User: The target is the copper-sensing transcriptional repressor CsoR from Ruegeria profundi.

Target sequence: MTLDTRNSHPQISARLKRANGHLAKVIQMLDDQAPPADIAQQLFAVEKAIAIAKRVLIYDHIEHCLSPDGQSDSPDIESLKTITKYL

Starting nanobody, numbered sequentially along the chain: QVQLVESGGGLVQPGGSLRLSCAASGSKRALNDVGWYRQAPGEQRESVASMDDDGITWYADSVKGRFTISRDNAKNTVALQMNSLKPEDTAVYYCHAEPYTLSSLPDYWGQGTQVTVSS

Expert: All structures and outcomes here come from computation, and none from measurement.

User: The starting design is the reference. What happens with I56S and W58H, both in CDR2?

Expert: Predicted binding is much weaker. In the reference, binder I56 lies against target Q41, F44 and A45, and binder W58 against target H22. The variant cannot be placed reliably on the target. Smaller, more polar side chains probably give up useful hydrophobic packing, though either mutation could be responsible.

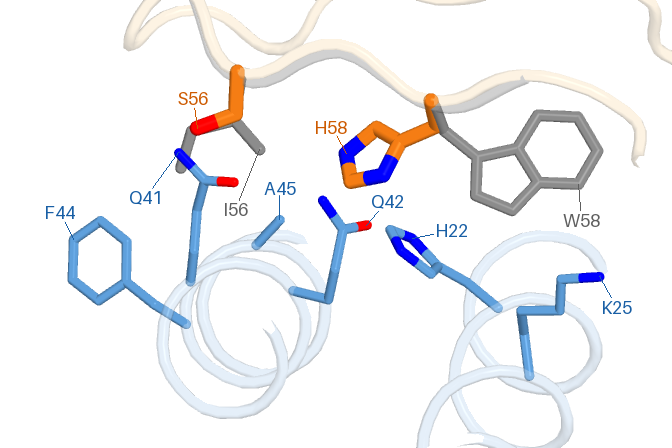
I56S and W58H, laid onto the earlier pose near target H22, Q41, F44 and A45, with old side chains gray, new ones orange and target residues blue. Only one of the repeated predictions is pictured each time, with dashes for its possible hydrogen bonds; the text follows the consensus of the predictions, so the two can differ.

User: What about D52N in CDR2 with S104R in CDR3?

Expert: This pair makes predicted binding much stronger. Binder S104 rested on target S8, whereas R104 packs against target D60 and forms salt bridges with both D60 and E63. Binder N52 gives up the aspartate's packing and salt bridge with target K48, only grazing A45. The backbone of binder Y59 also gains a hydrogen bond to target K25. Matching an arginine to an acidic patch is the likeliest benefit, although the mutations are not separated. This variant becomes the reference.

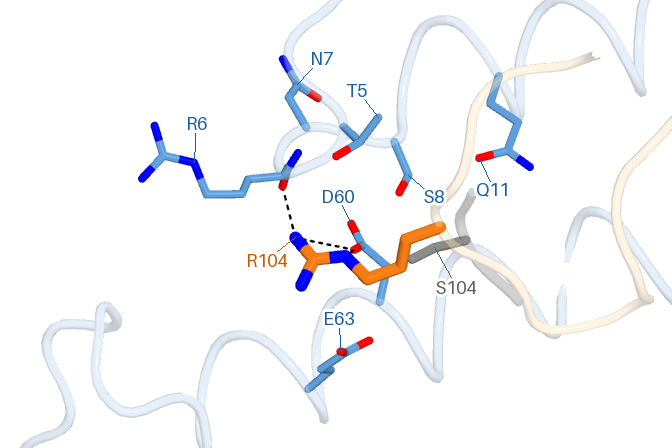
S104R with target S8, D60 and E63.

User: How does W58F in CDR2 fare with Y100V in CDR3?

Expert: The prediction is weaker binding. Binder F58 keeps the contact with target H22 and adds K25, while V100 loses the tyrosine's light touch on target R15. The hydrogen bond from binder Y59 to target K25 disappears, as does the packing of binder R104 on target D60. Those losses may outweigh the new contact.

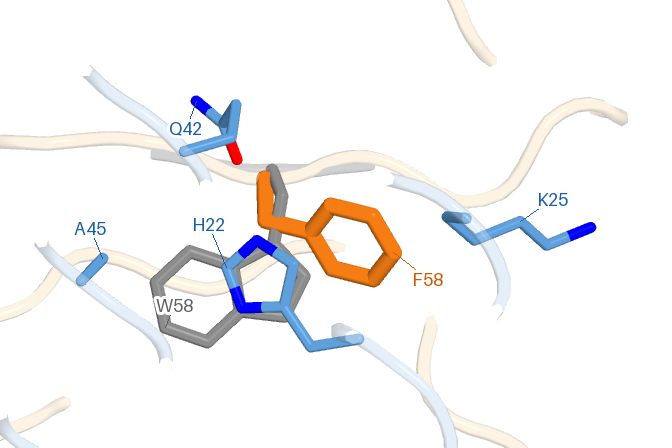
W58F with target H22 and K25.

User: And Y59N in CDR2 with L105F in CDR3?

Expert: Predicted binding is about the same, so the reference stays. Binder residue 59 bonds to target K25 through its backbone, which asparagine can do as well as tyrosine. Binder F105, like the leucine, just brushes target Q11. Binder L102 stops packing on target R55, with no evident cost overall.

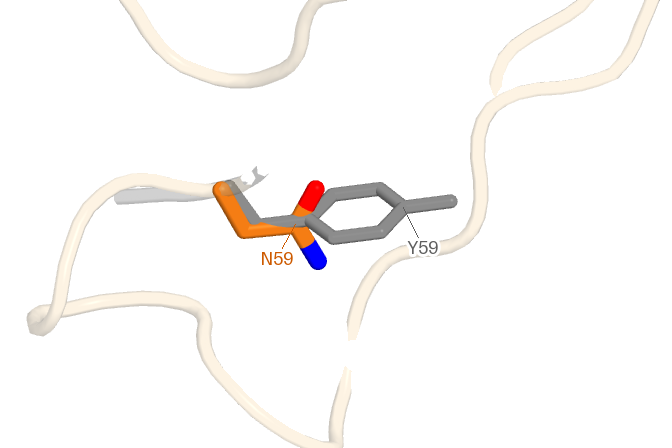
Y59N, with no target residue close enough to be drawn.

User: What does W58S do together with R104E?

Expert: It weakens predicted binding. Binder S58 still rests on target H22, and L102 gains contact with target V56. But binder E104 loses the arginine's salt bridges to target D60 and E63 and places a negative charge near E63. Repulsion is a plausible cause, while the serine's share is unknown.

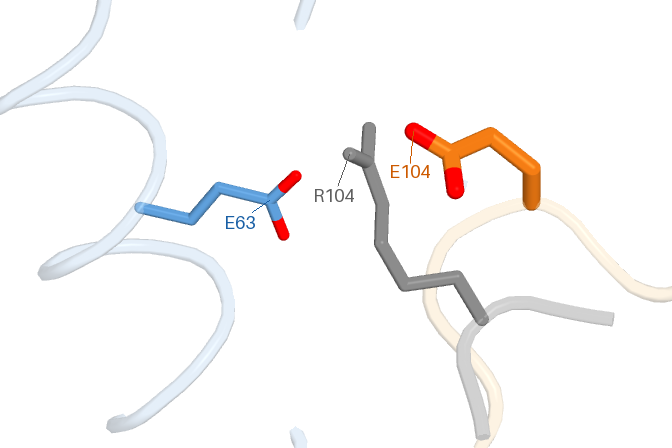
R104E near target E63, with the old binder laid onto the new pose.

User: What about H96D and P99I, both in CDR3?

Expert: Binding is predicted to be much weaker, and no dependable bound structure emerges. Binder H96 had packed on target R18, and P99 had grazed target R15. An aspartate might seem suited to these arginines, but it could crowd the binder's acidic E98 and D107, and replacing proline could alter the loop. Neither idea can be confirmed from this pair.

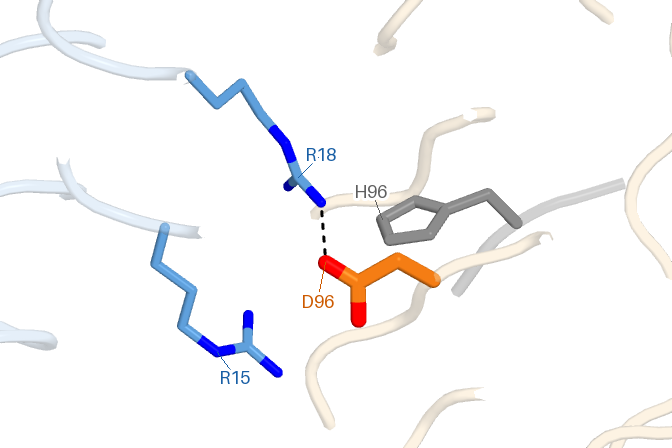
H96D with target R15 and R18.

User: How does L102R, in CDR3, do alone?

Expert: Against this reference, predicted binding is weaker. Binder L102 packs on target R55 and Y59, whereas the arginine leaves R55 and hardly reaches Y59. In this setting, it seems to give up the leucine's packing without finding a replacement.

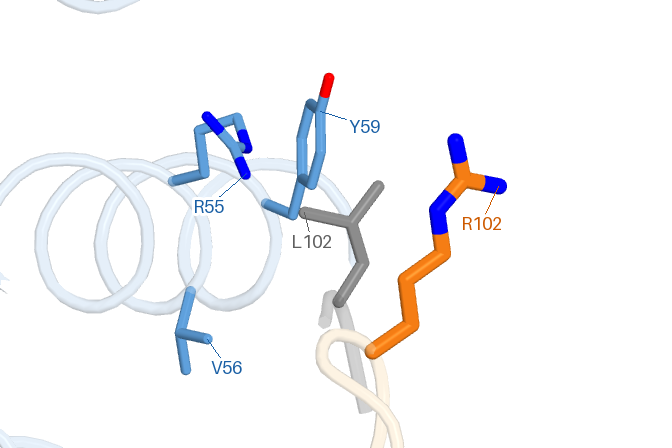
L102R with target R55, V56 and Y59.

User: And W58F by itself?

Expert: That also gives weaker predicted binding. The phenylalanine again touches target H22 and K25, where tryptophan packed only on H22, and binder Y59 again loses its backbone hydrogen bond to K25. The ring may disturb that bond. This mutation is unfavorable even without Y100V.

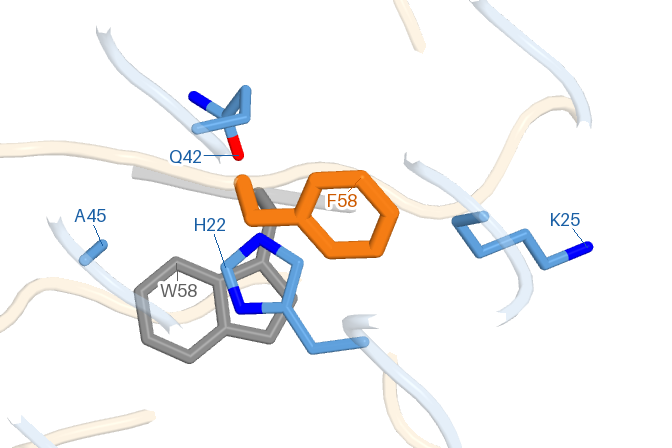
W58F with target H22, K25, Q42 and A45.

User: What follows from R104T with P106V in CDR3?

Expert: Much weaker binding is predicted. Binder T104 has no lasting target contact, so the salt bridges to target D60 and E63 are gone. Binder V106 skims target Q11, as the proline did. The nanobody shifts, bringing its L105 against target S8 and V56 and its D107 into a salt bridge with target R15. These gains apparently cannot replace the arginine, though losing the proline may matter too.

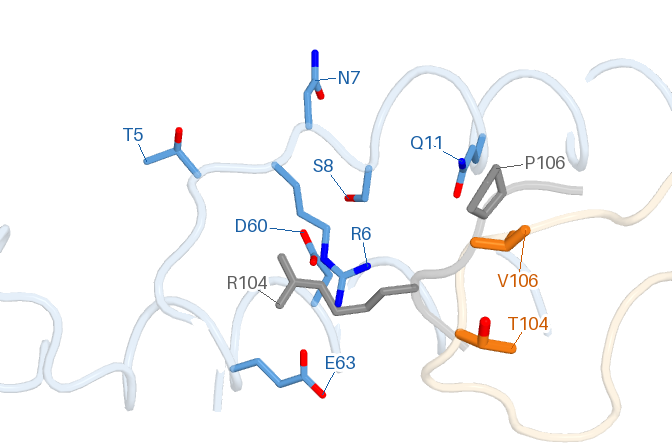
R104T and P106V with target S8, Q11, D60 and E63.

User: What about D53S in CDR2 with T101A in CDR3?

Expert: Predicted binding comes out weaker. Binder S53 makes a hydrogen bond to target K48 in place of a salt bridge, and A101 loses the threonine's packing on target I52. Target K25 gains contact with binder W58 but loses its bonds to binder Y59 and framework residue D61. The cost may be spread over several of these losses.

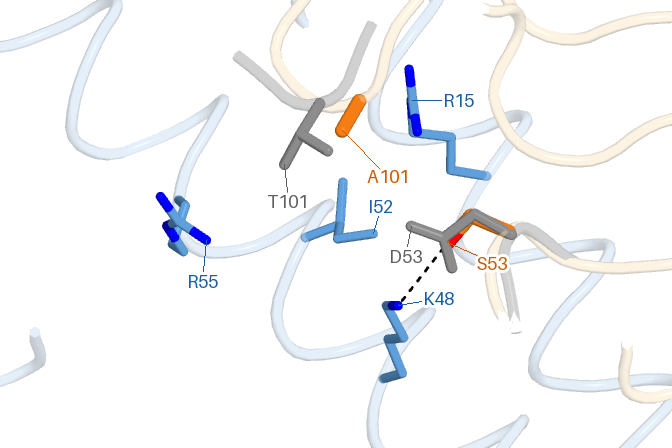
D53S and T101A with target K48 and I52.

User: And D54R in CDR2 with L102I?

Expert: These leave predicted binding much weaker, with no trustworthy placement on the target. Binder D54 had formed a salt bridge with target K48, so an arginine there would be expected to repel the lysine. Isoleucine could also fit target R55 and Y59 differently from leucine. The charge reversal is the more obvious suspect, but it is not isolated.

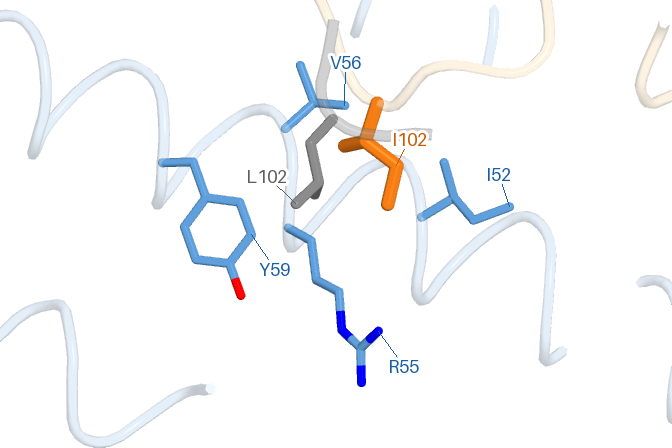
L102I with target I52, R55, V56 and Y59.

User: How do T101I and D107T, both in CDR3, compare with the reference?

Expert: They are predicted to bind much more weakly, and the complex cannot be modelled with confidence. Binder T101 had packed on target I52, and D107 had formed a salt bridge with target R18. Threonine cannot supply that charge, and the larger isoleucine might fit poorly despite its hydrophobic neighbor. Either could contribute.

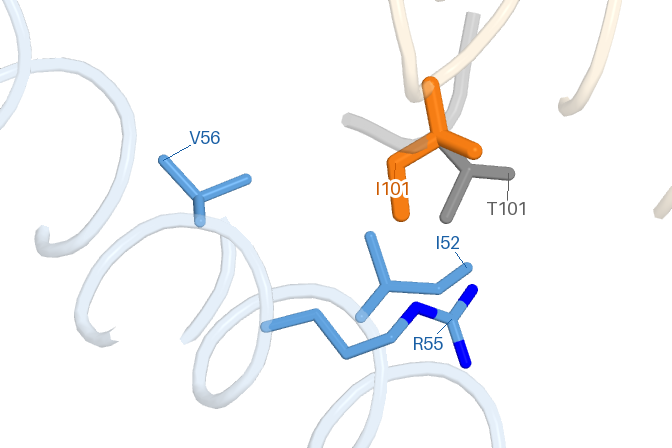
T101I with target I52, R55 and V56.

User: What does L105I do?

Expert: It leaves predicted binding essentially unchanged. Binder L105 had only a glancing contact with target Q11, and I105 makes a backbone hydrogen bond to it. Together with the earlier phenylalanine, this suggests some freedom among hydrophobic side chains here. The mutation is not kept.

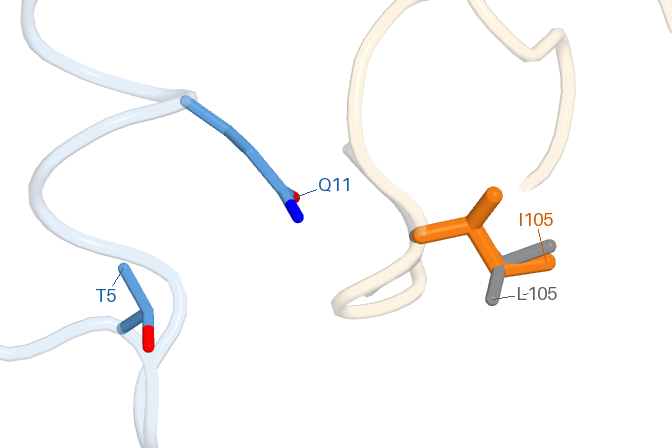
L105I with target T5 and Q11.

User: And P99R in CDR3?

Expert: Predicted binding is stronger. Binder P99 grazed target R15, and R99 has no stable target contact, so the benefit looks indirect. Binder D33 in CDR1 gains a salt bridge with target R15, binder Y100 packs on R15, and the backbone of binder S103 bonds to target S8. Meanwhile, binder D53 loses its salt bridge to target K48, binder Y59 its bond to target K25, and binder H96 its packing on target R18. Arginine may let the loop settle differently, though the earlier P99I pair cautions that removing proline is no guarantee. This variant is the new reference.

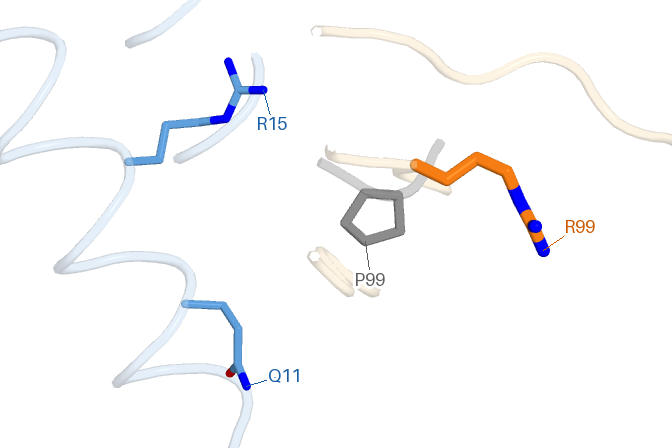
P99R with target Q11 and R15.

User: What about D33T in CDR1 with S103G in CDR3?

Expert: Here predicted binding is weaker. Binder T33 loses the salt bridge to target R15. Binder S103 had packed on target Y59 and E63 and hydrogen-bonded to S8 and E63, whereas glycine makes only faint contacts. Binder Y100 also leaves target R15. Binder E98 and R99 gain contacts with R15, and binder D53 regains target K48, but these apparently fail to offset the lost polar bonds.

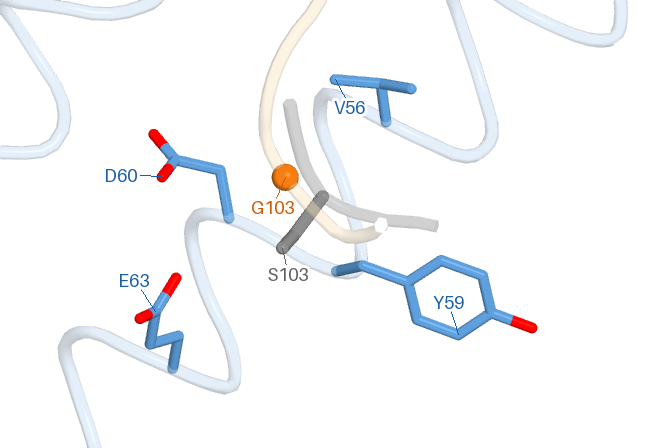
S103G with target V56, Y59, D60 and E63.

User: How does E98D in CDR3 fare with L102R?

Expert: There is little change in predicted binding. Binder D98 keeps the salt bridges to target R15 and R18, suggesting that charge matters more than length here. Binder R102 gives up target R55 but this time packs on target Y59. Binder H96 regains target R18, while binder Y100 loses its packing on target R15. The reference stands.

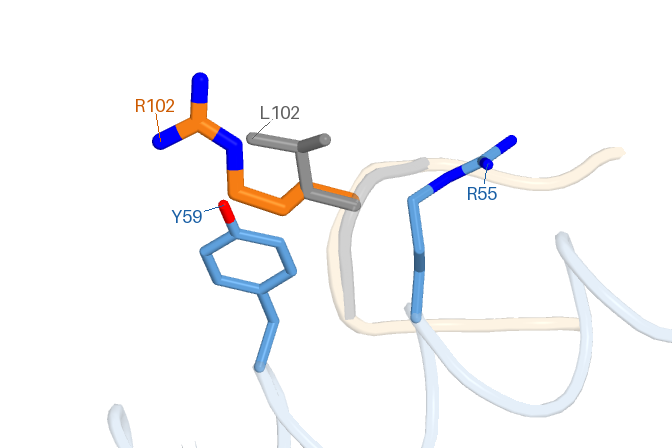
L102R with target R55 and Y59.

User: What if W58S is paired with L102R?

Expert: The result is stronger predicted binding. Binder W58 packs on target H22 and K25 in this reference. S58 keeps only H22, and the backbone bond from binder Y59 to target K25 returns, perhaps because the small side chain leaves room. Binder R102 packs on target Y59 without the leucine's R55 contact, and binder S103 stops packing on target E63.

Both mutations appeared earlier in variants with weaker predicted binding, but W58S was then paired with R104E, and L102R alone came before P99R. Context seems to matter, and neither can take sole credit. Both are carried into the new reference.

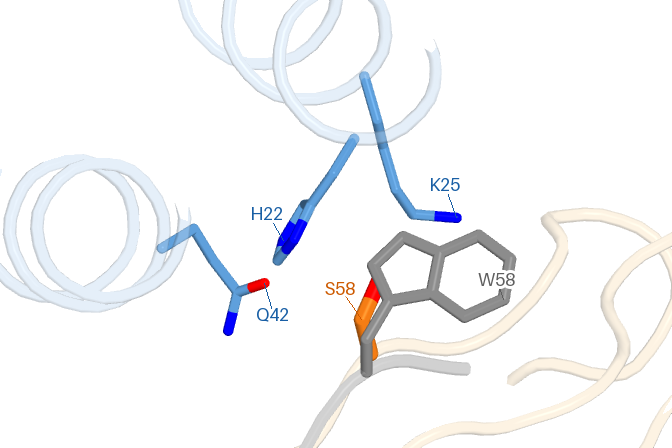
W58S with target H22, K25 and Q42.

User: What does Y59E in the binder's CDR2 do?

Expert: Predicted binding holds about level, and the mutation is not kept. The backbone hydrogen bond to target K25 persists, and binder S103 resumes packing on target E63. The glutamate forms no salt bridge with the lysine, which again suggests that the backbone does the work at this position.

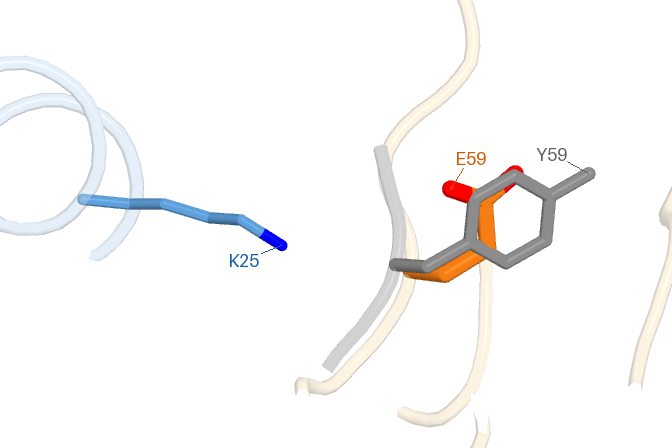
Y59E with target K25.

User: And S103T in CDR3?

Expert: It makes no appreciable difference to predicted binding. Binder T103 still packs on target Y59 and trades the serine's hydrogen bond to target E63 for packing on D60. Binder H96 also returns to target R18. The exchanges seem to balance, so the reference is unchanged.

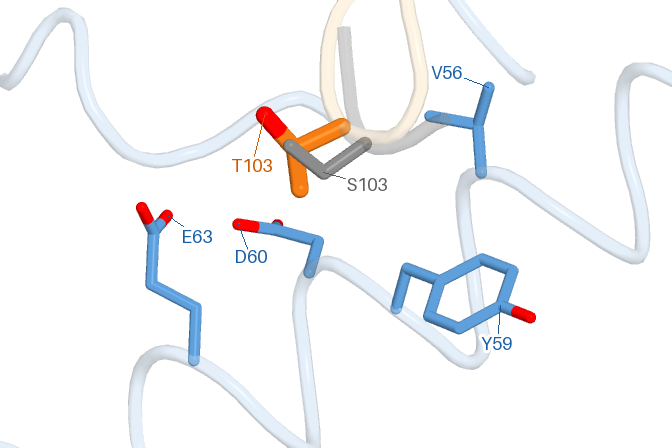
S103T with target Y59, D60 and E63.

User: Which design is best overall?

Expert: The one carrying D52N, W58S, P99R, L102R and S104R. Its predicted binding is much stronger than that of the starting design, and its modelled interface is moderately confident.

Final sequence: QVQLVESGGGLVQPGGSLRLSCAASGSKRALNDVGWYRQAPGEQRESVASMNDDGITSYADSVKGRFTISRDNAKNTVALQMNSLKPEDTAVYYCHAERYTRSRLPDYWGQGTQVTVSS

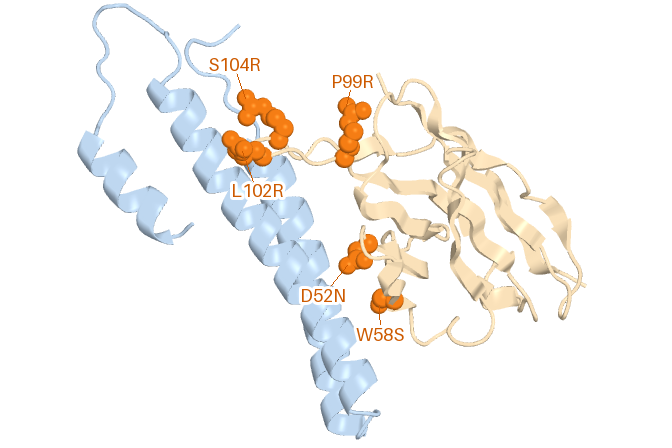
The final complex, with the target pale blue, the binder pale orange and the side chains that differ from the start as orange spheres.

User: What does this target want from a binder?

Expert: The predictions favor complementary charges along its helices. Binder R104 pairs with target D60 and E63, acidic binder residues 33 and 98 meet target R15, residue 98 also reaches target R18, and binder D54 pairs with target K48.

Packing supports these bridges. Hydrophobic binder I56 covers target Q41, F44 and A45, binder Y100 lies on target R15 and I52, and binder L105 ends up against target Q11, I12, R15 and V56. Serine or threonine suits binder position 103, beside target Y59. Binder residues 57 and 59 bond to target Q42 and K25 through their backbones, and the side chain at 59 can vary. Arginine at binder position 99 seems to help indirectly, while S58 and R102 are favored together in that setting.

The predictions argue against phenylalanine at binder position 58. They also disfavor variants that remove or reverse the charges at binder positions 33, 54, 104 or 107, or that put serine at 56, aspartate at 96, glycine at 103, or alanine or isoleucine at 101. Those warnings all come from paired mutations, so each is less certain on its own.